Fitting a nanobody around a tryptophan on a bacterial acetyltransferase

A tryptophan, with its broad, flat ring, was the landmark of this site. It sat on a strand of the target, a bacterial [ribosomal protein bS18]-alanine N-acetyltransferase, in a patch that also held isoleucines and a loop tyrosine. The binder was a 112-residue nanobody. Nothing was tested at the bench, so all structures and changes in binding here are computed predictions.

Target sequence: MAEKPPARIRKFVVGDINKILEIEEQAFPKTPYTKETFLNYANRLPDTFIIVESGKDIIGYIIFDMSGHVHSTAVKTGYRKKGFGKKLFKHALMCVEKKLWLEVRSKNRAAIEFYKRMGMKIISTIPGYYGNDDALILVLNHKK

Starting nanobody: EVQLVESGGGLVQAGGSLRLSCVASGITLDDSLYAWYRQPPGNERDWVATIIGEKIVYADSVKGRFTVSRDNAKNTLYLQMNSLEPEDTATYYCWDLLNEIWGQGTLVTVSS

Predicted structure:
């Protein structure tokens, strides 16, 4: 009769910061966001810095704005394909009127595969956006 | 209905300047994703610039000469075009990428 703790969605609070940094360093070991960057987002976007947790474990996060722009998101490696990412994206989509959207390097295959698993679709390419690489624009629409 | 309406085109001599406007109606412009394109006579549309949030990216052919801005209070995107060349002759369009809405275009003719 063991059950996994249910996933819970809530806003980031400052006490979460160390656990967010652990997730960030695991997900982006070469270029992790700093503590200062996350705290800046918490000041600028307090209602759209969202955590998913299971029990007392913080499993993932998403940072977006009301235009639907996803600035950053990550899920702990050990919790992949268990629906935590989808819960984050579903919650974010319900907060915005139009769509969620983001840009990603066209050569970043891992990120593109993750976003496709979240249900995002590629709608455009911006040549040379990163200088030496194009940007793909991905969108998550409301279900019709 | 959502519409984008460009204006400010016209005939200008090489070396001159023009400022194009793209006024949105039926939506409020925000800090999301918009672009300027142009279609030279007899050719396909070419990308000019994209504004994503606070970042603006320009095609190499217009860098340093063209500037994009947004005035959310006036619900308007602008394209400031300086040091115009005959090769800049085109119909200029603004585009709301996320809603896939094009404006009707405004013609810019640059004479030698």
């Amino acid at each position: 009769m063991a059950e996994k703790p249910p996933a819970r969605i809530r806003k980031f609070v400052v006490g979460d910061i160390n656990k967010i940094l652990e997730i960030e360093e695991q997900a982006f070991p070469k270029t992790p966001y700093t503590k200062e960057t996350f705290l800046n987002y918490a000041n600028r976007l307090p209602d759209t810095f969202i955590i998913v947790e299971s029990g007392k474990d913080i499993i993932g996060y998403i940072i977006f704005d009301m235009s639907g722009h996803v600035h950053s998101t990550a899920v702990k490696t050990g919790y992949r394909k268990k629906g935590f990412g989808k819960k984050l994206f579903k919650h974010a989509l319900m907060c915005v009127e139009k769509k969620l959207w983001l840009e990603v390097r066209s050569k970043n295959r891992a990120a593109i595969e993750f976003y496709k698993r979240m249900g995002m679709k590629i709608i455009s390419t911006i040549p040379g956006y990163y200088g030496n690489d194009d940007a793909l624009i991905l969108v998550l629409n409301h279900k019709k | 209905e959502v519409q984008l309406v460009e204006s400010g085109g016209g005939l200008v001599q090489a070396g001159g300047s023009l400022r194009l406007s793209c006024v949105a109606s039926g939506i409020t412009l925000d800090d999301s994703l918009y672009a300027w394109y142009r279609q030279p006579p007899g050719n396909e549309r070419d990308w000019v610039a994209t504004i994503i949030g606070e970042k603006i990216v320009y095609a190499d052919s217009v860098k340093g000469r063209f500037t994009v801005s947004r005035d959310n209070a006036k619900n308007t995107l602008y394209l400031q075009m300086n040091s115009l060349e005959p090769e800049d002759t085109a119909t200029y369009y603004c585009w709301d990428l996320l809603n896939e809405i094009w404006g009707q275009g405004t013609l810019v003719t640059v004479s030698s």

Numbering runs sequentially along each chain, without an antibody scheme. At the start, the target's W101 was touched by binder residues S32 and L33 in CDR1, I52 in CDR2 and L98 in CDR3. Binder I52, K55 and V57 met the target's Y129, while W47 and T50 lay against its I126. A script chose each mutation and applied it to the best design so far.

The first variant was L97V in CDR3, where the leucine only grazed target I123 and S124. The mutation appeared beneficial to predicted binding and was carried forward. Valine kept just a faint touch on S124. A shorter side chain may have sat more comfortably here, but such marginal contacts do not explain the gain.

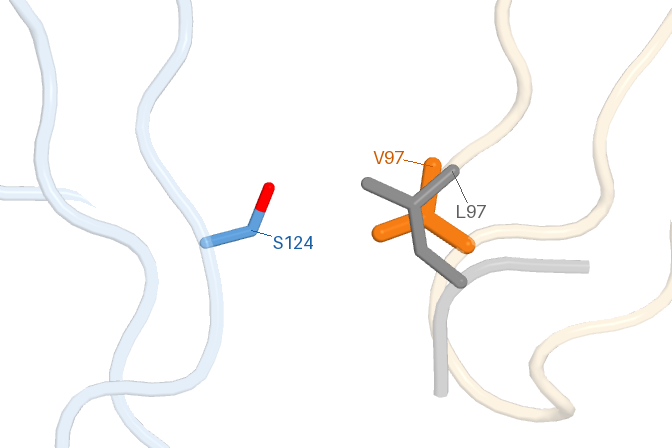
L97V near target S124, with the old side chain in gray, the new one in orange and target residues in blue. Only one of the repeated predictions is pictured each time, with dashes for its possible hydrogen bonds; the text follows the consensus of the predictions, so the two can differ.

Next came G53F, at a CDR2 glycine with no lasting contact with the target. It hurt predicted binding, and the variant could not be placed reliably. Glycine permits backbone angles that other residues resist, so phenylalanine may have strained the loop or simply lacked room.

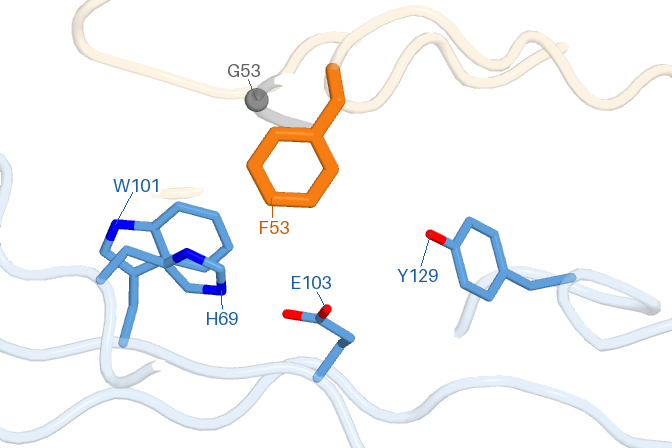
G53F with target H69, W101, E103 and Y129.

K55I replaced the CDR2 lysine that lay against target Y129. Predicted affinity weakened sharply, and no dependable binding arrangement emerged. Lysine can lay its flexible chain along an aromatic ring while its charged tip stays in water, which a short, branched isoleucine probably could not imitate.

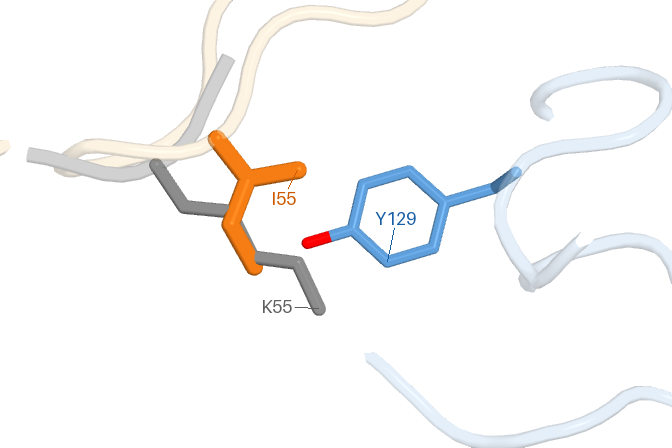
K55I beside target Y129.

I52F put a ring in place of the CDR2 isoleucine, which now touched target W101, E103 and Y129. This binder was predicted to fall far short of the best design so far. Its position on the target was uncertain, suggesting that a rigid ring was an awkward fit among those side chains.

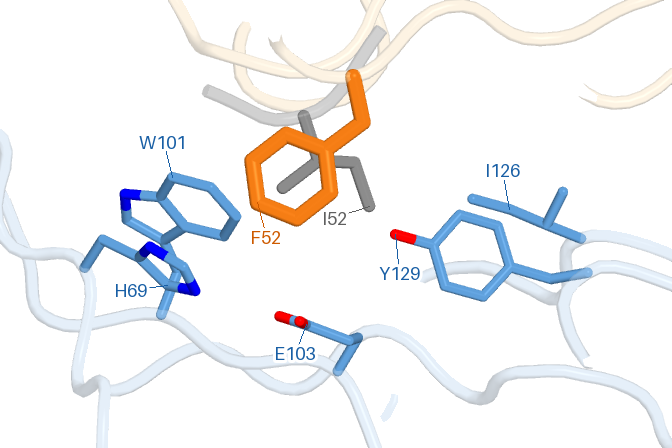
I52F with target H69, W101, E103, I126 and Y129.

In CDR1, L33R changed a leucine that rested on target W101 and I137. Predicted binding strength shrank greatly, and the model found no convincing complex. Arginine likely brought too much length, along with a charge, to a greasy spot.

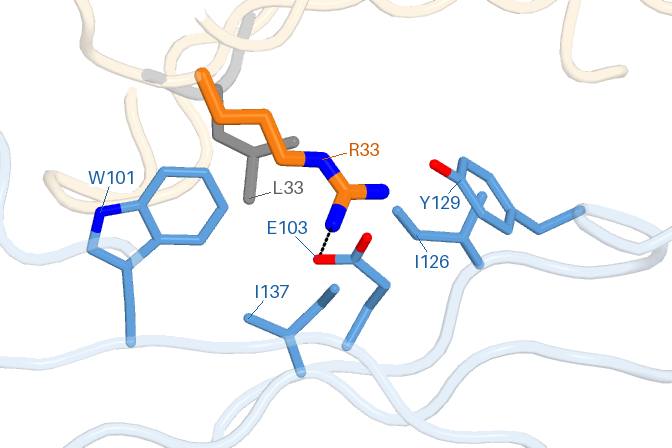
L33R with target W101, E103, I126, Y129 and I137.

S32L enlarged the neighboring serine, which also touched target W101. The mutation appeared detrimental to modelled binding. Despite being more hydrophobic, leucine held no consistent contact with the target, so a small residue may be what allowed this part of CDR1 to approach the ring.

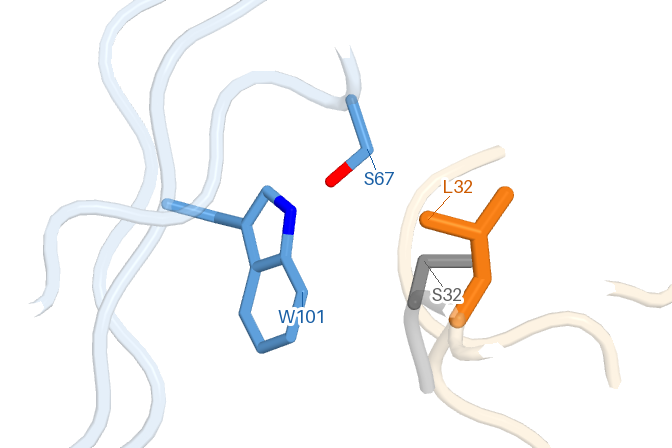
S32L near target S67 and W101.

Then there was L98D, at the CDR3 leucine that leaned on target W101. It hurt predicted binding badly and left no trustworthy placement. Aspartate is short and charged, and presumably made a poor substitute for a hydrocarbon surface against tryptophan.

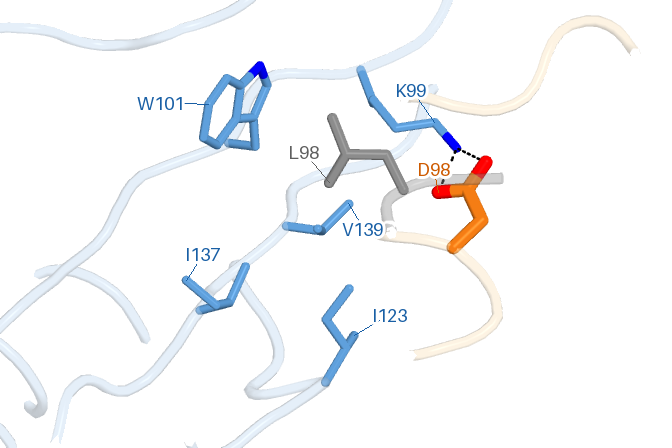
L98D with target K99, W101, I123, I137 and V139.

V57M lengthened a CDR2 valine that contacted target Y129. The computed affinity weakened. Methionine still reached Y129, so the contacts offer little explanation, though its extra flexibility may have cost something without adding a new partner.

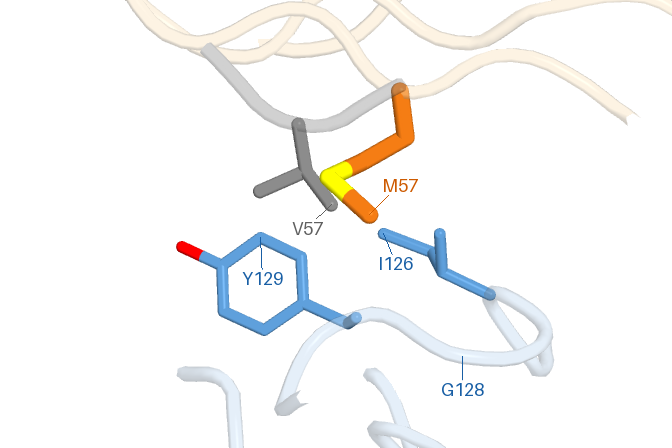
V57M with target I126, G128 and Y129.

L98M swapped the leucine on target W101 for another hydrophobic residue of similar size. The binder was predicted to underperform the best design so far by a wide margin, and it had no well-defined position on the target. Greasiness alone seemed insufficient, and leucine's branched shape may have mattered.

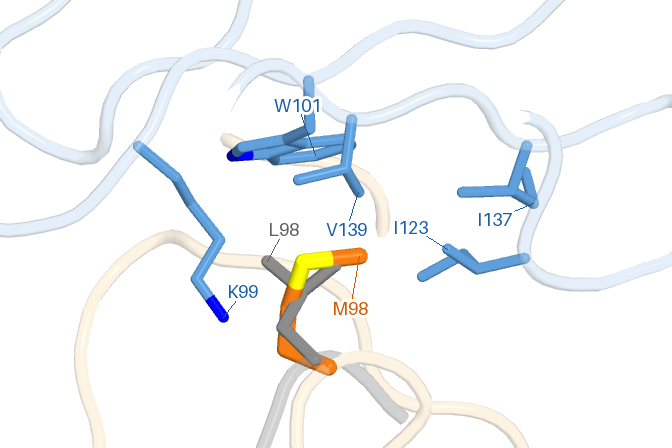
L98M with target K99, W101, I123, I137 and V139.

L98W offered target W101 a second tryptophan in place of that leucine. For this variant, the expected strength of binding dropped steeply. Aromatic rings can stack, but no reliable complex was found, perhaps because there was no room for one so large.

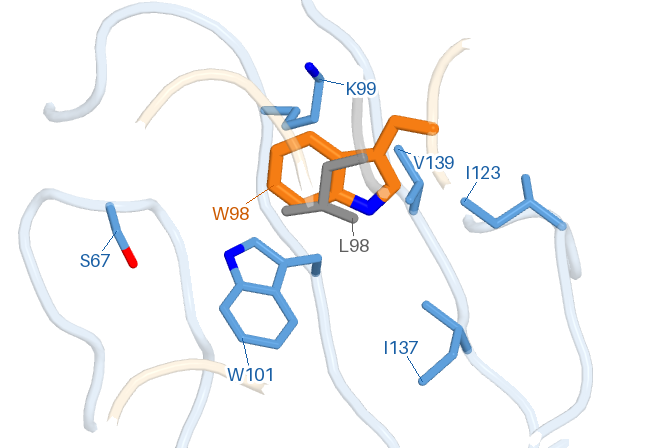
L98W with target S67, K99, W101, I123, I137 and V139.

L98Y exchanged the same leucine, and its contact with target W101, for a tyrosine. It appeared highly detrimental to predicted binding. The model could not settle on an arrangement, consistent with a flat ring fitting poorly where leucine had been.

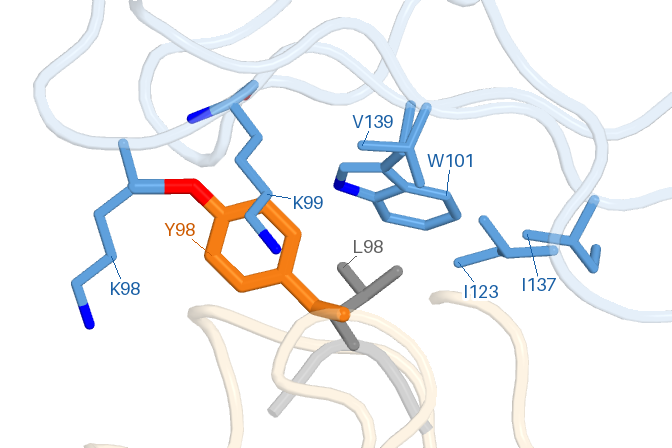
L98Y with target K98, K99, W101, I123, I137 and V139.

Back in CDR1, L33F made the residue against target W101 and I137 aromatic. It did substantial harm to predicted binding, and the nanobody could not be positioned with confidence. Phenylalanine is uncharged, so its result and arginine's together pointed toward bulk as a shared problem.

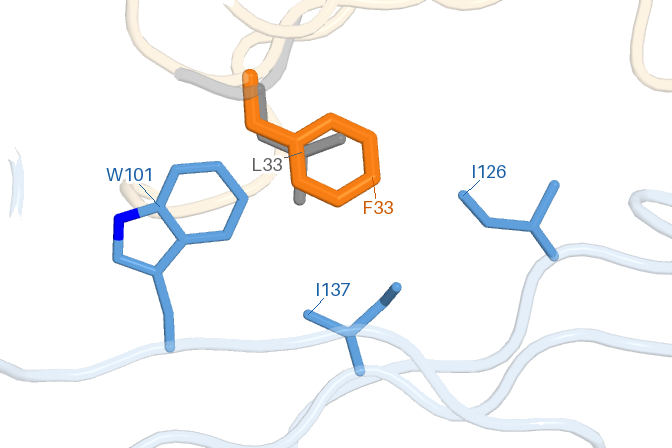
L33F with target W101, I126 and I137.

L33P put proline at that same contact with target W101 and I137. Predicted affinity improved greatly, and this became the best design so far. Proline kept both partners. Elsewhere, binder K55 gained a hydrogen bond to the backbone of target Y129, and binder V57 picked up target I126 as W47 lost it. The compact ring may have stiffened CDR1 and let the whole nanobody settle differently, which would fit the losses with larger residues.

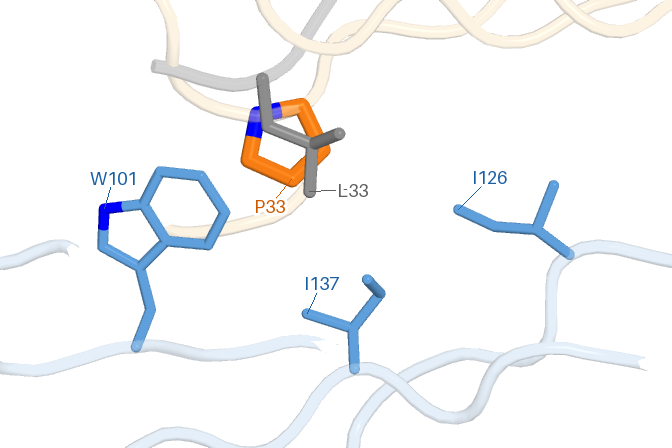
L33P with target W101, I126 and I137.

L98Y was then tried with P33 in place. Here the leucine touched target K99 and W101, and its backbone formed a hydrogen bond to K99. The tyrosine variant was predicted to bind far less well than the best design so far. It again lacked a credible placement, so the change in CDR1 had apparently not made room for this ring.

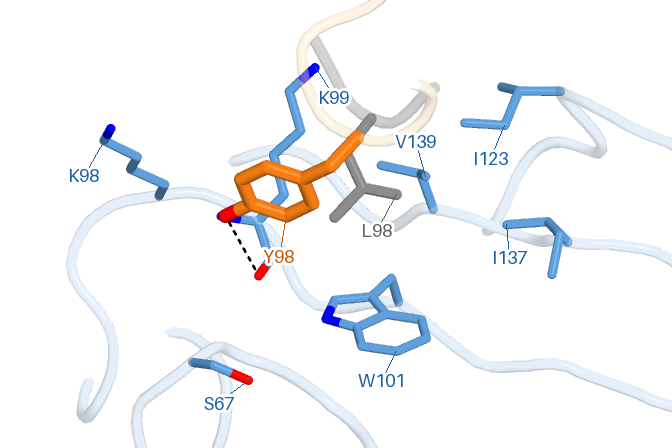
L98Y with target S67, K98, K99, W101, I123, I137 and V139.

I52L moved the branch point of a side chain that by now touched target W101, I126 and Y129. Predicted binding strength grew, and the mutation was kept. Leucine held those partners and also reached target E103, while binder V57 let go of I126. Since the two residues are isomers, the gain probably came from shape, with leucine branching farther from the backbone.

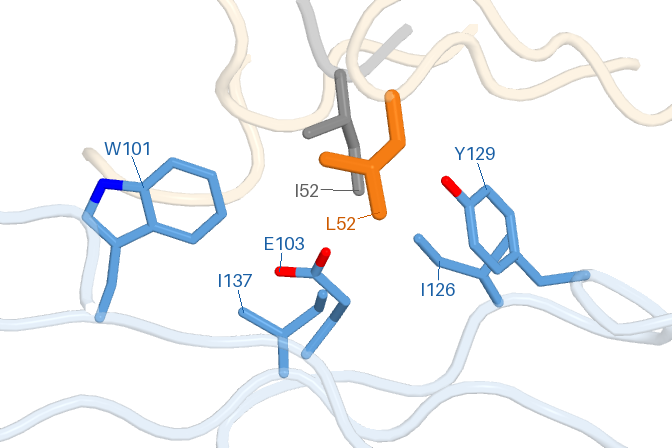
I52L with target W101, E103, I126, Y129 and I137.

K55Y replaced the lysine that both rested on target Y129 and hydrogen-bonded to its backbone. It appeared detrimental to computed binding. Tyrosine still lay against Y129, but the hydrogen bond disappeared, as did the contact between binder L52 and target E103. As with isoleucine, the replacement seemed unable to match lysine's combination of a flexible chain and a polar tip.

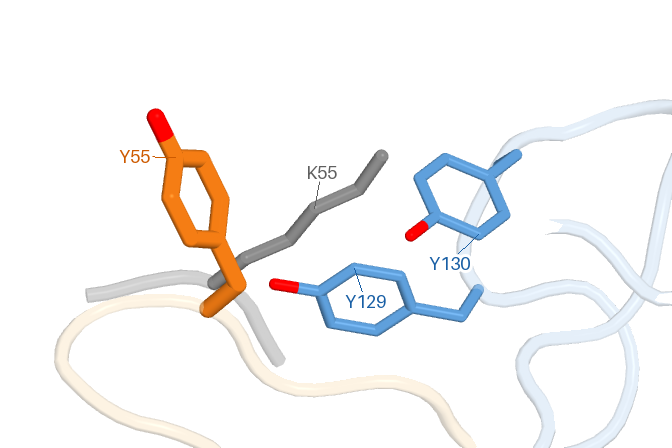
K55Y with target Y129 and Y130.

L98R altered the leucine that touched target W101 and bonded through its backbone to K99. It hurt predicted binding. Arginine nevertheless kept both interactions and added a hydrogen bond to the backbone of target S67. Binder W95 also met target S124, binder V97 met I137, and binder E100 formed a salt bridge with K99. These additions do not explain the loss, although every replacement here was consistent with leucine having the best-fitting shape.

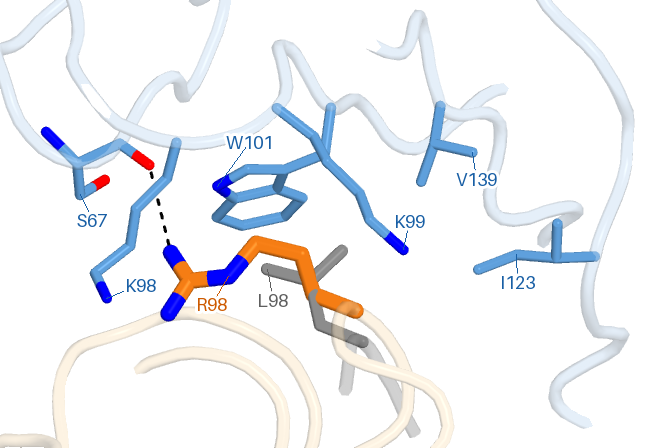
L98R with target S67, K98, K99, W101, I123 and V139.

L52Y introduced a tyrosine where leucine contacted target W101, E103, I126 and Y129. Modelled affinity weakened. Tyrosine retained those partners, reached I137 and hydrogen-bonded to E103, but binder P33 lost its contact with W101. The ring may have crowded proline away from the tryptophan, in keeping with the poor showing of phenylalanine at position 52.

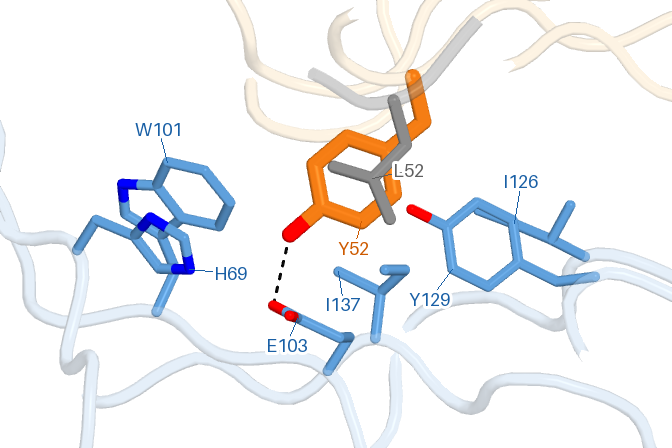
L52Y with target H69, W101, E103, I126, Y129 and I137.

The best design overall carried L97V, L33P and I52L. It was predicted to bind far better than the starting nanobody, and its interface was modelled with confidence.

Final nanobody: EVQLVESGGGLVQAGGSLRLSCVASGITLDDSPYAWYRQPPGNERDWVATILGEKIVYADSVKGRFTVSRDNAKNTLYLQMNSLEPEDTATYYCWDVLNEIWGQGTLVTVSS

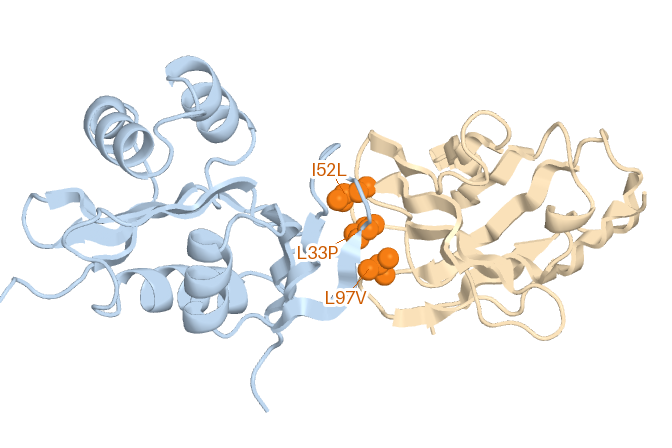
The final complex, with the target in pale blue, the binder in pale orange and side chains that differ from the start as orange spheres.

For this target, the predictions favored surrounding W101 with small or medium, mostly nonpolar side chains. On the binder, that meant a small serine at 32, a compact proline at 33 that also met target I137, and leucines at 52 and 98. L52 connected the tryptophan to target E103, I126 and Y129, while L98 added a backbone hydrogen bond to target K99.

At target Y129, the predictions favored a flexible lysine at binder position 55, able to pack and hydrogen-bond at once, with a short valine at 57. Valine was also preferred to leucine at 97, for unclear reasons. Binder T50 on target I126 and W47 on P127 completed the interface, though neither was varied.

The predictions argued against aromatic rings at binder positions 33, 52, 53, 55 and 98, charges at 33 and 98, and longer side chains at 32 and 57. Even methionine could not stand in for L98. Extra contacts and hydrogen bonds did not guarantee better predicted binding, and a close fit around the tryptophan seemed to matter more.